Target, tetratricopeptide repeat domain 32 from Lacertinae (possibly a single domain of the protein): MDRGSTAESAPALNVLRDAHAAFREQRYERAEELYSSYIEYCACVSSHDLATAFNNRGQIKYLRVDFYEAMEDYTSAIEAWPEFEVPYYNRGLILYRLGFFDEAMKDFNKVLELNPKFEDASLSLKQTILDKEEKLKRNY

Starting design, an 81-residue minibinder: LKIKLPDAAEIFYKMVLEFSDYDLSDKDVQEEGFKYFIKLIKEYLGEDELSEEDLALFQEIFNDEIEIYLRNPKFKPLNQQ

Predicted structure:
């Protein structure tokens, strides 16, 4: 249990535990409901648990290809914990898939600033540079 | 263009999700994937039919997106294993 957060109650921590379990079991509709409930109860306290809840709900939305809604959650995770590199990576992936290559590169570079050993971000940055050059050849 | 390119890209990835059990490097699978992509484009636009000019444009968009996707199949944005 992470005791670095303030004002979290036992019921809130139970909801988060249940959300994580549902997420691990790929019960995504239930996991999303539980993360949303947790976020509502703890919205007034910035914490690592709040950032994790936002990030994981974003990943559920990402798996549905709800890309803009997922990015909103990743951005909220970043606001709750600016040094948490994972939501920068996840948002960068969406930006890359949508063709916002400069914006994706900014997020991947931030990941590498926070965690230089994040190999997937390094690979994604290289691929984004290559695909940006290829997209510039398109006439539509 | 009737659709913004990021929105077309999102629709392309809805097609990728639908075809996750198939091998999109297979040209026959790509043909079915394109038909599904066009179905979603028509639903997005609220149109029953697309002109031949629009179909050709969306074919070019699809071909570019599928090429980018196939270049990095291990880069799995839709499923965090």
């Amino acid at each position: 249990m992470d005791r670095g957060s303030t004002a979290e109650s036992a019921p809130a921590l139970n909801v988060l535990r249940d959300a994580h379990a549902a997420f691990r079991e790929q019960r995504y509709e239930r996991a999303e409901e539980l993360y949303s409930s947790y976020i509502e109860y703890c919205a007034c306290v910035s914490s690592h648990d709040l950032a994790t809840a936002f990030n994981n709900r974003g990943q559920i939305k990402y798996l549905r290809v709800d890309f803009y809604e997922a990015m909103e959650d990743y951005t909220s995770a970043i606001e709750a914990w600016p040094e948490f590199e994972v939501p920068y990576y996840n948002r960068g992936l969406i930006l890359y898939r949508l063709g916002f290559f400069d914006e994706a590169m900014k997020d991947f570079n931030k990941v590498l600033e926070l965690n230089p050993k994040f190999e997937d971000a390094s690979l994604s940055l290289k691929q984004t540079i290559l695909d940006k050059e290829e997209k510039l050849k398109r006439n539509y | 263009l009737k659709i913004k390119l990021p929105d077309a890209a999102e629709i392309f990835y809805k097609m990728v999700l639908e075809f996750s059990d198939y091998d999109l490097s297979d040209k026959d699978v790509q043909e079915e994937g394109f038909k599904y992509f066009i179905k979603l484009i028509k639903e997005y636009l609220g149109e029953d039919e697309l002109s031949e000019e629009d179909l050709a444009l969306f074919q070019e968009i699809f071909n570019d997106e599928i090429e980018i996707y196939l270049r990095n199949p291990k880069f799995k944005p839709l499923n965090q294993q």

Binder helix 1 initially lay against target Arg64, Val65, Phe67, Tyr68, Arg97, Leu98 and Phe100. Helix 3 met target Gln127, Asp131, Arg138 and Tyr140, and the following loop touched target Leu93. All structures and binding outcomes below were computed, not measured.

## Step 1

L5N+K14R weakened predicted binding. Binder Arg14 added a salt bridge to target Asp66 and a hydrogen bond to the target Val65 backbone, but polar Asn5 nearly lost the leucine's contact with target Tyr140. That loss may have outweighed the gains, and the starting sequence remained the working design.

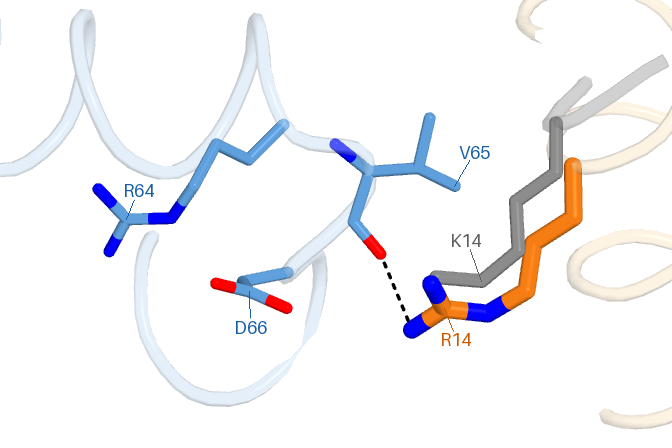
K14R, with the old side chain in gray, the new one in orange, and target Arg64, Val65 and Asp66 in blue. Here and below, any dashes link polar atoms that lie close in one sampled model; the discussion ignores those that don't recur across predictions.

## Step 2

I61R+D64R was predicted to give a far worse binder and was discarded. Binder Asp64 had formed a salt bridge with target Arg138 and a hydrogen bond with target Tyr140; arginine made neither. Binder positions 61 and 5 also lost their packing against that tyrosine. Two added positive charges probably suited this arginine-bearing patch poorly.

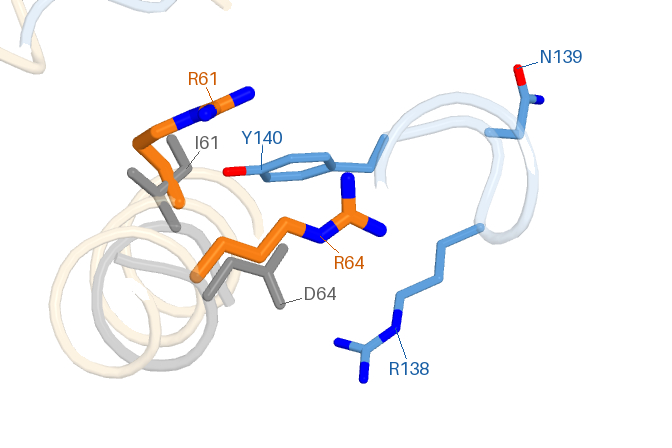
I61R+D64R beside target Arg138, Asn139 and Tyr140.

## Step 3

With L78G+Q81L, modelled binding stayed about level. Binder position 78 only grazed target Leu63 as either residue. Binder Leu81 reached target Gln59, and the loop gained backbone hydrogen bonds to target Tyr62 and Arg97, without evident benefit. Neither substitution was kept.

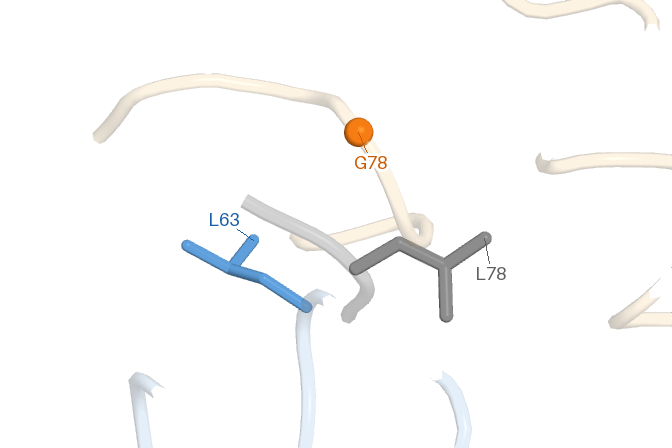
L78G near target Leu63, with the old binder overlaid on the new pose.

## Step 4

The consequence of Y13T+P77M was weaker predicted binding, so the pair was dropped. Binder Tyr13 had rested against target Phe67 and Arg97, hydrogen-bonding to the latter. The shorter threonine touched target Val65 and Phe67 but no longer reached the arginine. Binder Met77 merely brushed target Leu63.

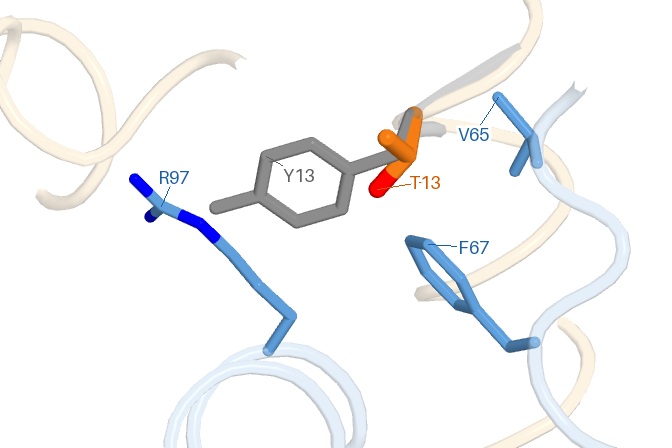
Y13T among target Val65, Phe67 and Arg97.

## Step 5

L17K+P77K was computed to be roughly neutral and was not retained. Binder Lys17 kept the leucine's contacts with target Arg64 and Val65 and added Leu63, plausibly through its long aliphatic stem. Binder Lys77 hardly engaged target Arg97.

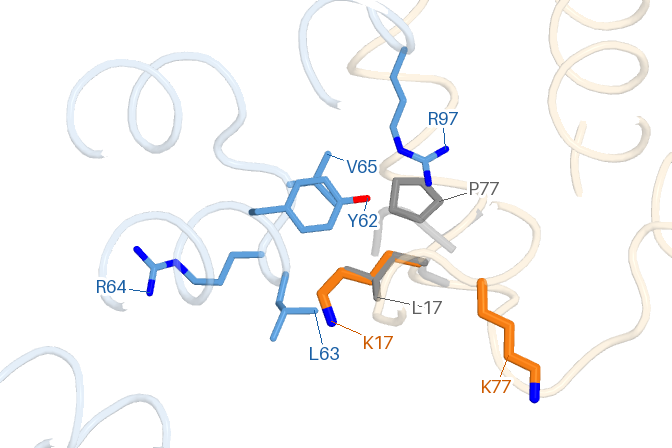
L17K+P77K with target Tyr62, Leu63, Arg64, Val65 and Arg97.

## Step 6

With Y13L+E65Q, predicted binding fell sharply. Binder Leu13 still contacted target Phe67 and Arg97 but offered neither a ring nor a hydroxyl, while binder Gln65 made little contact. The pose shifted, and binder Glu10 lost its hold on target Phe67 and Tyr68, which may explain the size of the decline. The pair was rejected.

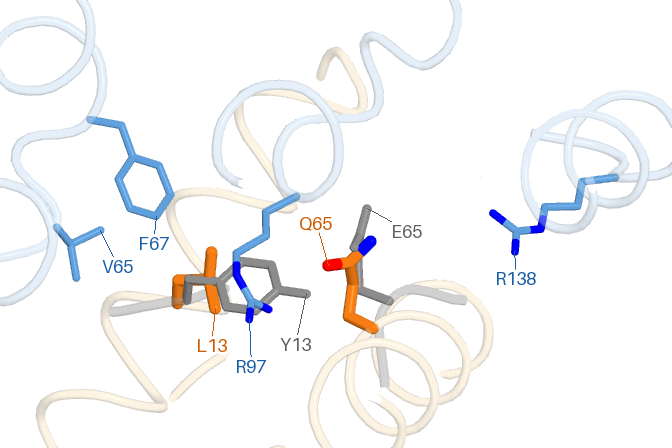
Y13L+E65Q with target Val65, Phe67, Arg97 and Arg138.

## Step 7

Y13Q+P77L weakened modelled binding and was set aside. Although polar, binder Gln13 lay against target Phe67 and Arg97 without reproducing the tyrosine's hydrogen bond. New packing of binder Leu77 against target Gln59, Tyr62 and Asn90 apparently did not compensate.

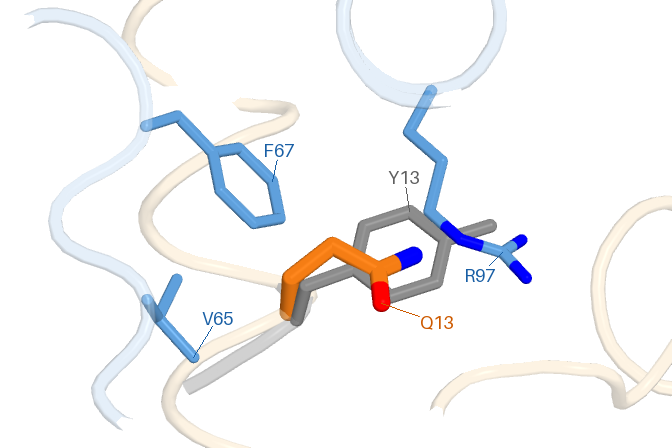
Y13Q beside target Val65, Phe67 and Arg97.

## Step 8

L5F+K76I was predicted to be about neutral. The larger binder Phe5 preserved contact with target Tyr140 and extended to Leu98 and Gly99, while binder Ile76 skimmed target Tyr89. Position 5 thus seemed to tolerate another hydrophobic residue without rewarding extra bulk. The working design was unchanged.

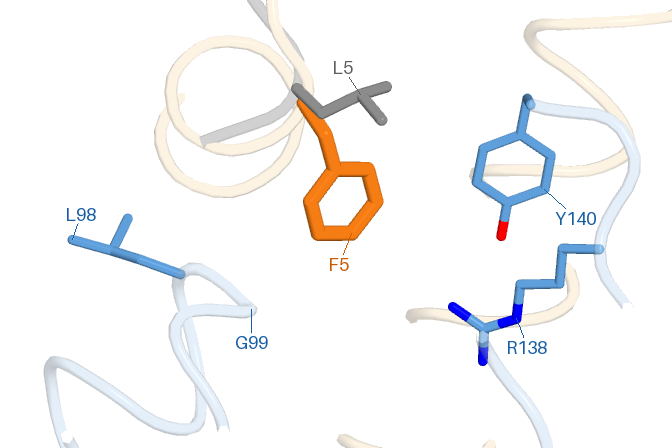
L5F with target Leu98, Gly99, Arg138 and Tyr140.

## Step 9

After A9L+I68K, computed binding held about steady, and neither substitution was kept. Binder Leu9 met target Leu98 as alanine had. Binder Ile68 had only grazed target Tyr96 and Asp131; lysine placed a like charge near target Arg138, with no evident net penalty.

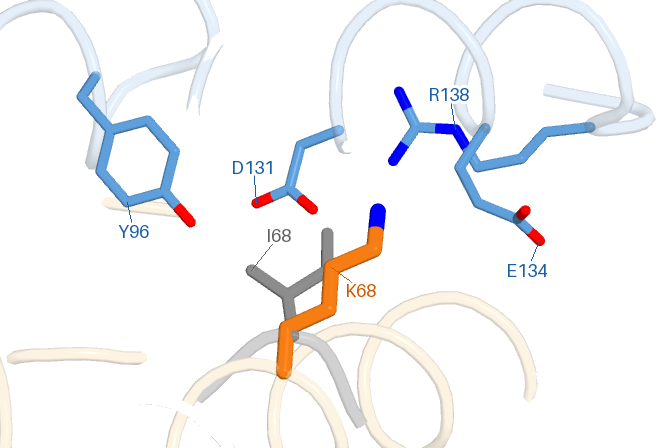
I68K near target Tyr96, Asp131, Glu134 and Arg138.

## Step 10

Y13F+D64E reduced predicted binding and was dropped. Binder Glu64 preserved the aspartate's interactions with target Arg138 and Tyr140. Binder Phe13 kept the ring packing but lost the hydrogen bond to target Arg97. This pointed to the missing hydroxyl, although a cost from the longer acid could not be excluded.

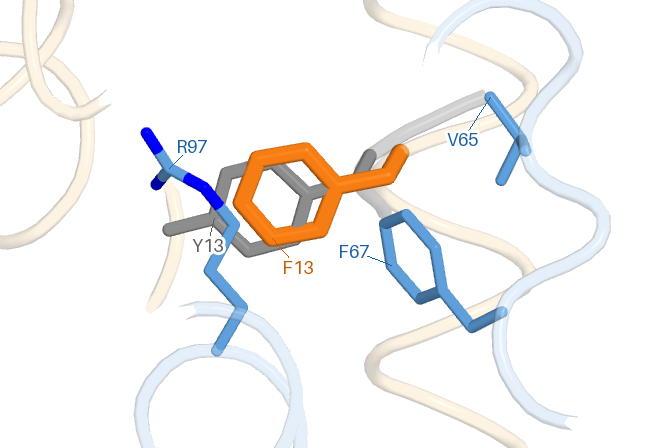
Y13F against target Val65, Phe67 and Arg97.

## Step 11

E60L+N72H was modelled as a roughly neutral change and was not adopted. Binder Leu60 lay against target Tyr140 as glutamate had, suggesting that charge mattered little there. Binder His72, polar like asparagine, retained contact with target Gln127 and added Tyr96.

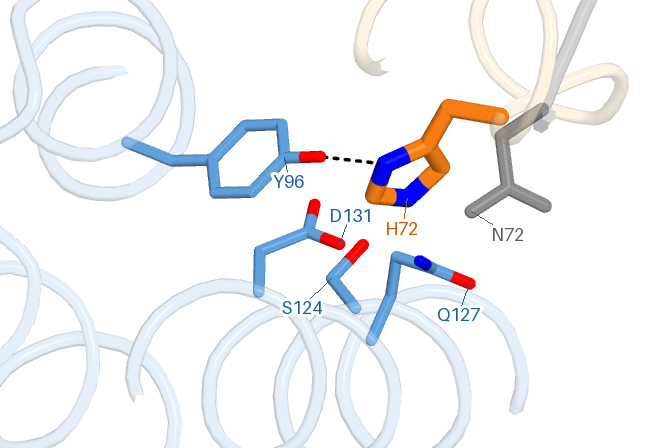
N72H with target Tyr96, Ser124, Gln127 and Asp131.

## Step 12

With A9L+R71K, predicted binding hardly moved. Binder Leu9 again contacted target Leu98. Binder Lys71 lost the arginine's salt bridge to target Asp131, perhaps offset by a new one between binder Glu65 and target Arg138. The starting sequence remained the working design.

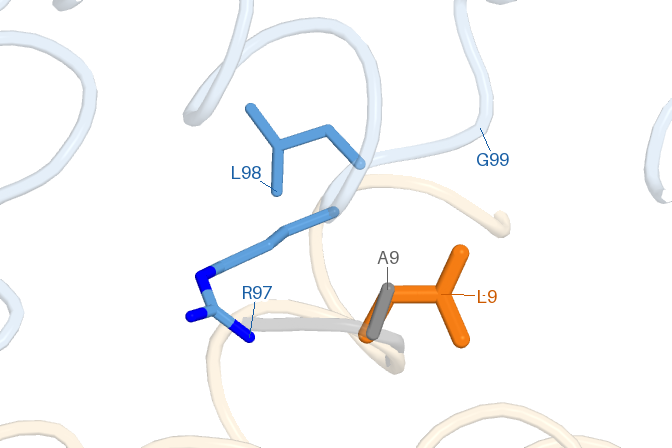
A9L beside target Arg97, Leu98 and Gly99.

## Step 13

F75L+L78K strengthened predicted binding, and both substitutions entered the working design. Binder Leu75 kept the phenylalanine's contact with target Leu93 and gained a backbone hydrogen bond to target Arg97. Whereas binder Leu78 had scarcely touched the target, Lys78 lay against target Tyr89 and Phe118, formed a salt bridge with Asp120, and hydrogen-bonded through its backbone to Asn55 and Asn90.

The pose shifted, bringing binder Pro77 and Asn79 into contact too. Lysine plausibly suited this site because its stem could run along aromatic rings while its amine met the acid, though neither substitution was tested alone.

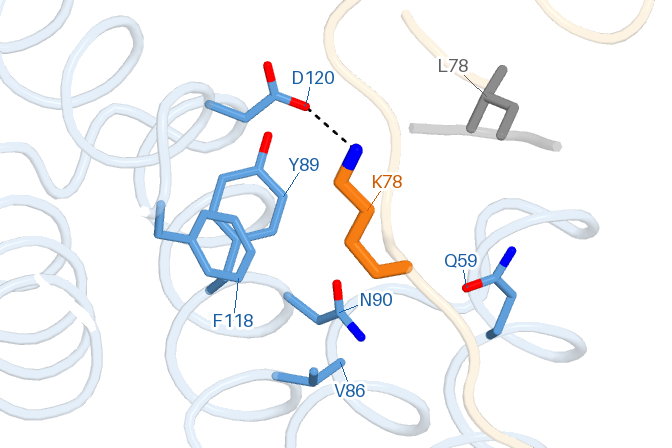
L78K with target Tyr89, Asn90, Phe118 and Asp120, the old binder overlaid on the new pose.

## Step 14

A9I+E10Y was predicted to be about neutral against the new working design and was not kept. Binder Ile9 still met target Leu98. Binder Tyr10 retained packing against target Phe67 and Tyr68, while its hydrogen bond moved from the backbone of target Phe67 to that of Val65. Elsewhere, new salt bridges may have balanced lost hydrogen bonds.

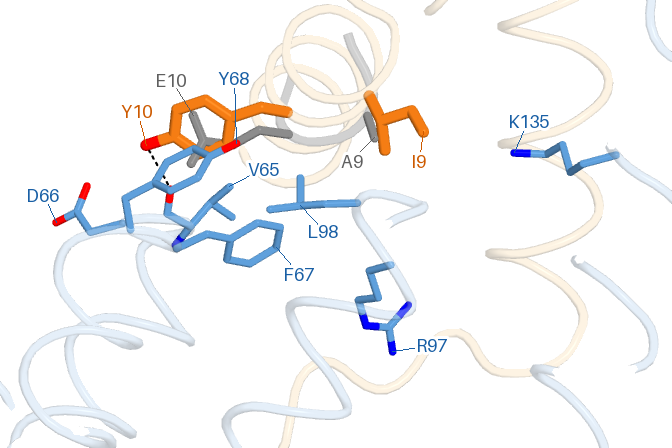
A9I+E10Y with target Val65, Phe67, Tyr68 and Leu98.

## Step 15

With K14W+N72K+Q81W, modelled binding went down, and all three were discarded. Binder Trp14 stayed on target Val65, and binder Trp81 newly reached target His20, Phe23 and Arg24. However, binder Lys72 left the interface, giving up the asparagine's hydrogen bond to target Gln127. That loss, with others along binder helix 1, may have dominated.

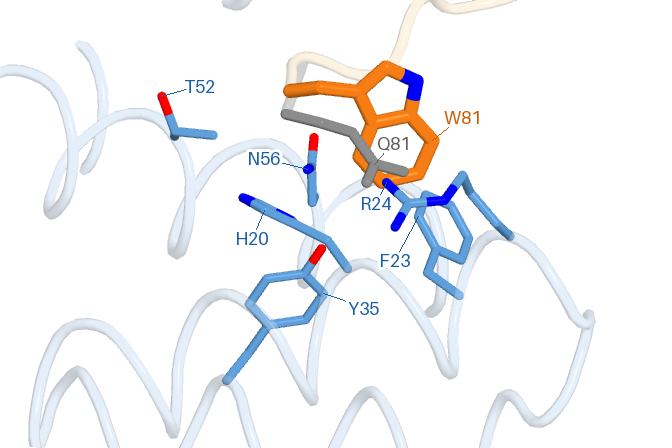
Q81W near target His20, Phe23 and Arg24.

## Step 16

D7W+N72L+L75V greatly weakened predicted binding and was rejected. Binder Leu72 exchanged the hydrogen bond to target Gln127 for packing against Tyr96. The shorter binder Val75 lost target Leu93 and Arg97, and binder Trp7 found no stable partner. The pose shifted and helix 1 also shed contacts, suggesting widespread disruption.

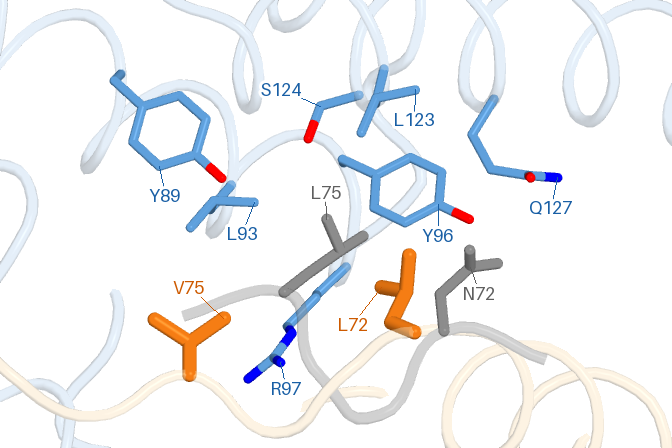
N72L+L75V with target Leu93, Tyr96, Arg97 and Gln127.

## Step 17

P6I+N72V was computed to give a far worse binder and was dropped. Binder Val72 still touched target Gln127, but its side chain could not hydrogen-bond. Binder Ile6 kept target Phe100 and added Leu98, while binder Glu10 lost packing against target Phe67. The missing polar group at position 72 was a plausible cause, though removing the proline may also have mattered.

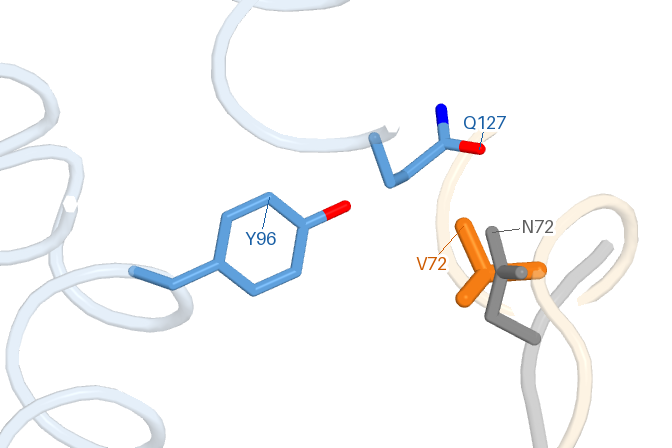
N72V beside target Tyr96 and Gln127.

## Step 18

With K76M+Q81L, predicted binding went up, and both were carried forward. Binder Met76 settled against target Tyr62, replacing a barely engaged lysine. Binder Leu81 contacted target His20, Phe23 and Arg24, where glutamine had made no lasting contact. Added hydrophobic burial probably helped. Q81L had met a different site in the neutral step 3, so any benefit may depend on the loop's position.

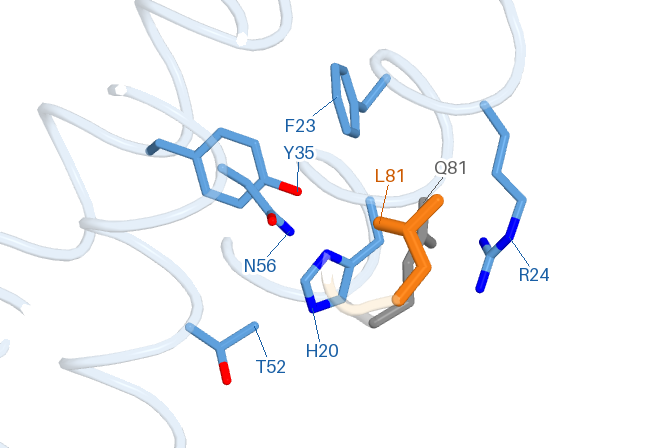
Q81L near target His20, Phe23 and Arg24.

## Step 19

Y22K+P73R+N79P strengthened modelled binding, and all three were retained. Binder Pro79 packed against target Phe23 and Gln59, giving up the asparagine's backbone hydrogen bond. Binder Lys22 remained off the interface, and binder Arg73 only brushed target Arg97.

Nearby, binder Arg71 gained a hydrogen bond to target Gln127, and binder Asn72 bonded to target Tyr96 and Arg97. Binder Tyr13 lost its bond to target Arg97, and binder Met76 left target Tyr62. Relocating a proline may have favorably reshaped the loop, but the contacts alone did not settle the cause.

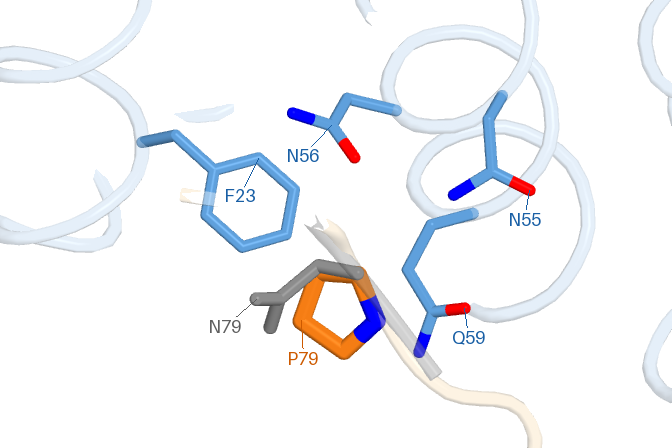
N79P with target Phe23, Asn55, Asn56 and Gln59.

## Final design and target preferences

The best design, predicted to bind far better than the start, carried Y22K+P73R+F75L+K76M+L78K+N79P+Q81L.

Final sequence: LKIKLPDAAEIFYKMVLEFSDKDLSDKDVQEEGFKYFIKLIKEYLGEDELSEEDLALFQEIFNDEIEIYLRNRKLMPKPQL

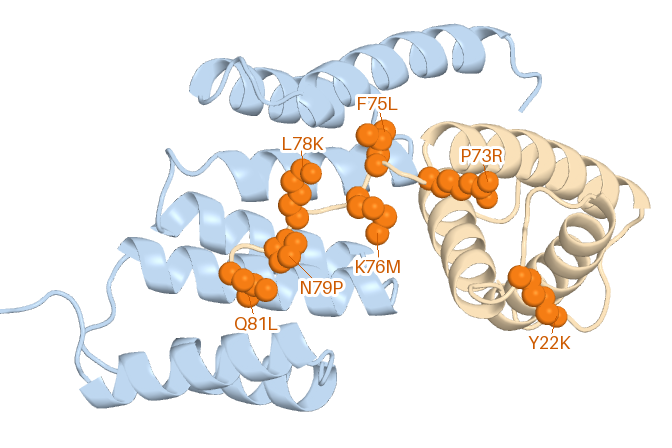
The final complex, with the target pale blue, the binder pale orange and side chains that differ from the start as orange spheres.

The predictions favored a binder whose terminal loop engaged the target alongside its helices. In that loop, they favored Lys78 against target Tyr89, Phe118 and Asp120, leucine at position 75, and nonpolar Pro79 and Leu81 around target Phe23. On the helices, they favored a hydrophobic residue at position 5, tyrosine at 13 against target Phe67 and Arg97, aspartate at 64 facing target Arg138 and Tyr140, and a neutral hydrogen-bonding residue at 72 near target Tyr96 and Gln127.

Binder positions 9, 10, 17 and 60 tolerated the alternatives tried. The predictions disfavored arginines at 61 and 64, lysine or aliphatic residues at 72, and every tested replacement of Tyr13, even though its hydrogen bond was absent from the final model. Because substitutions always came in groups, these single-position preferences remain inferences.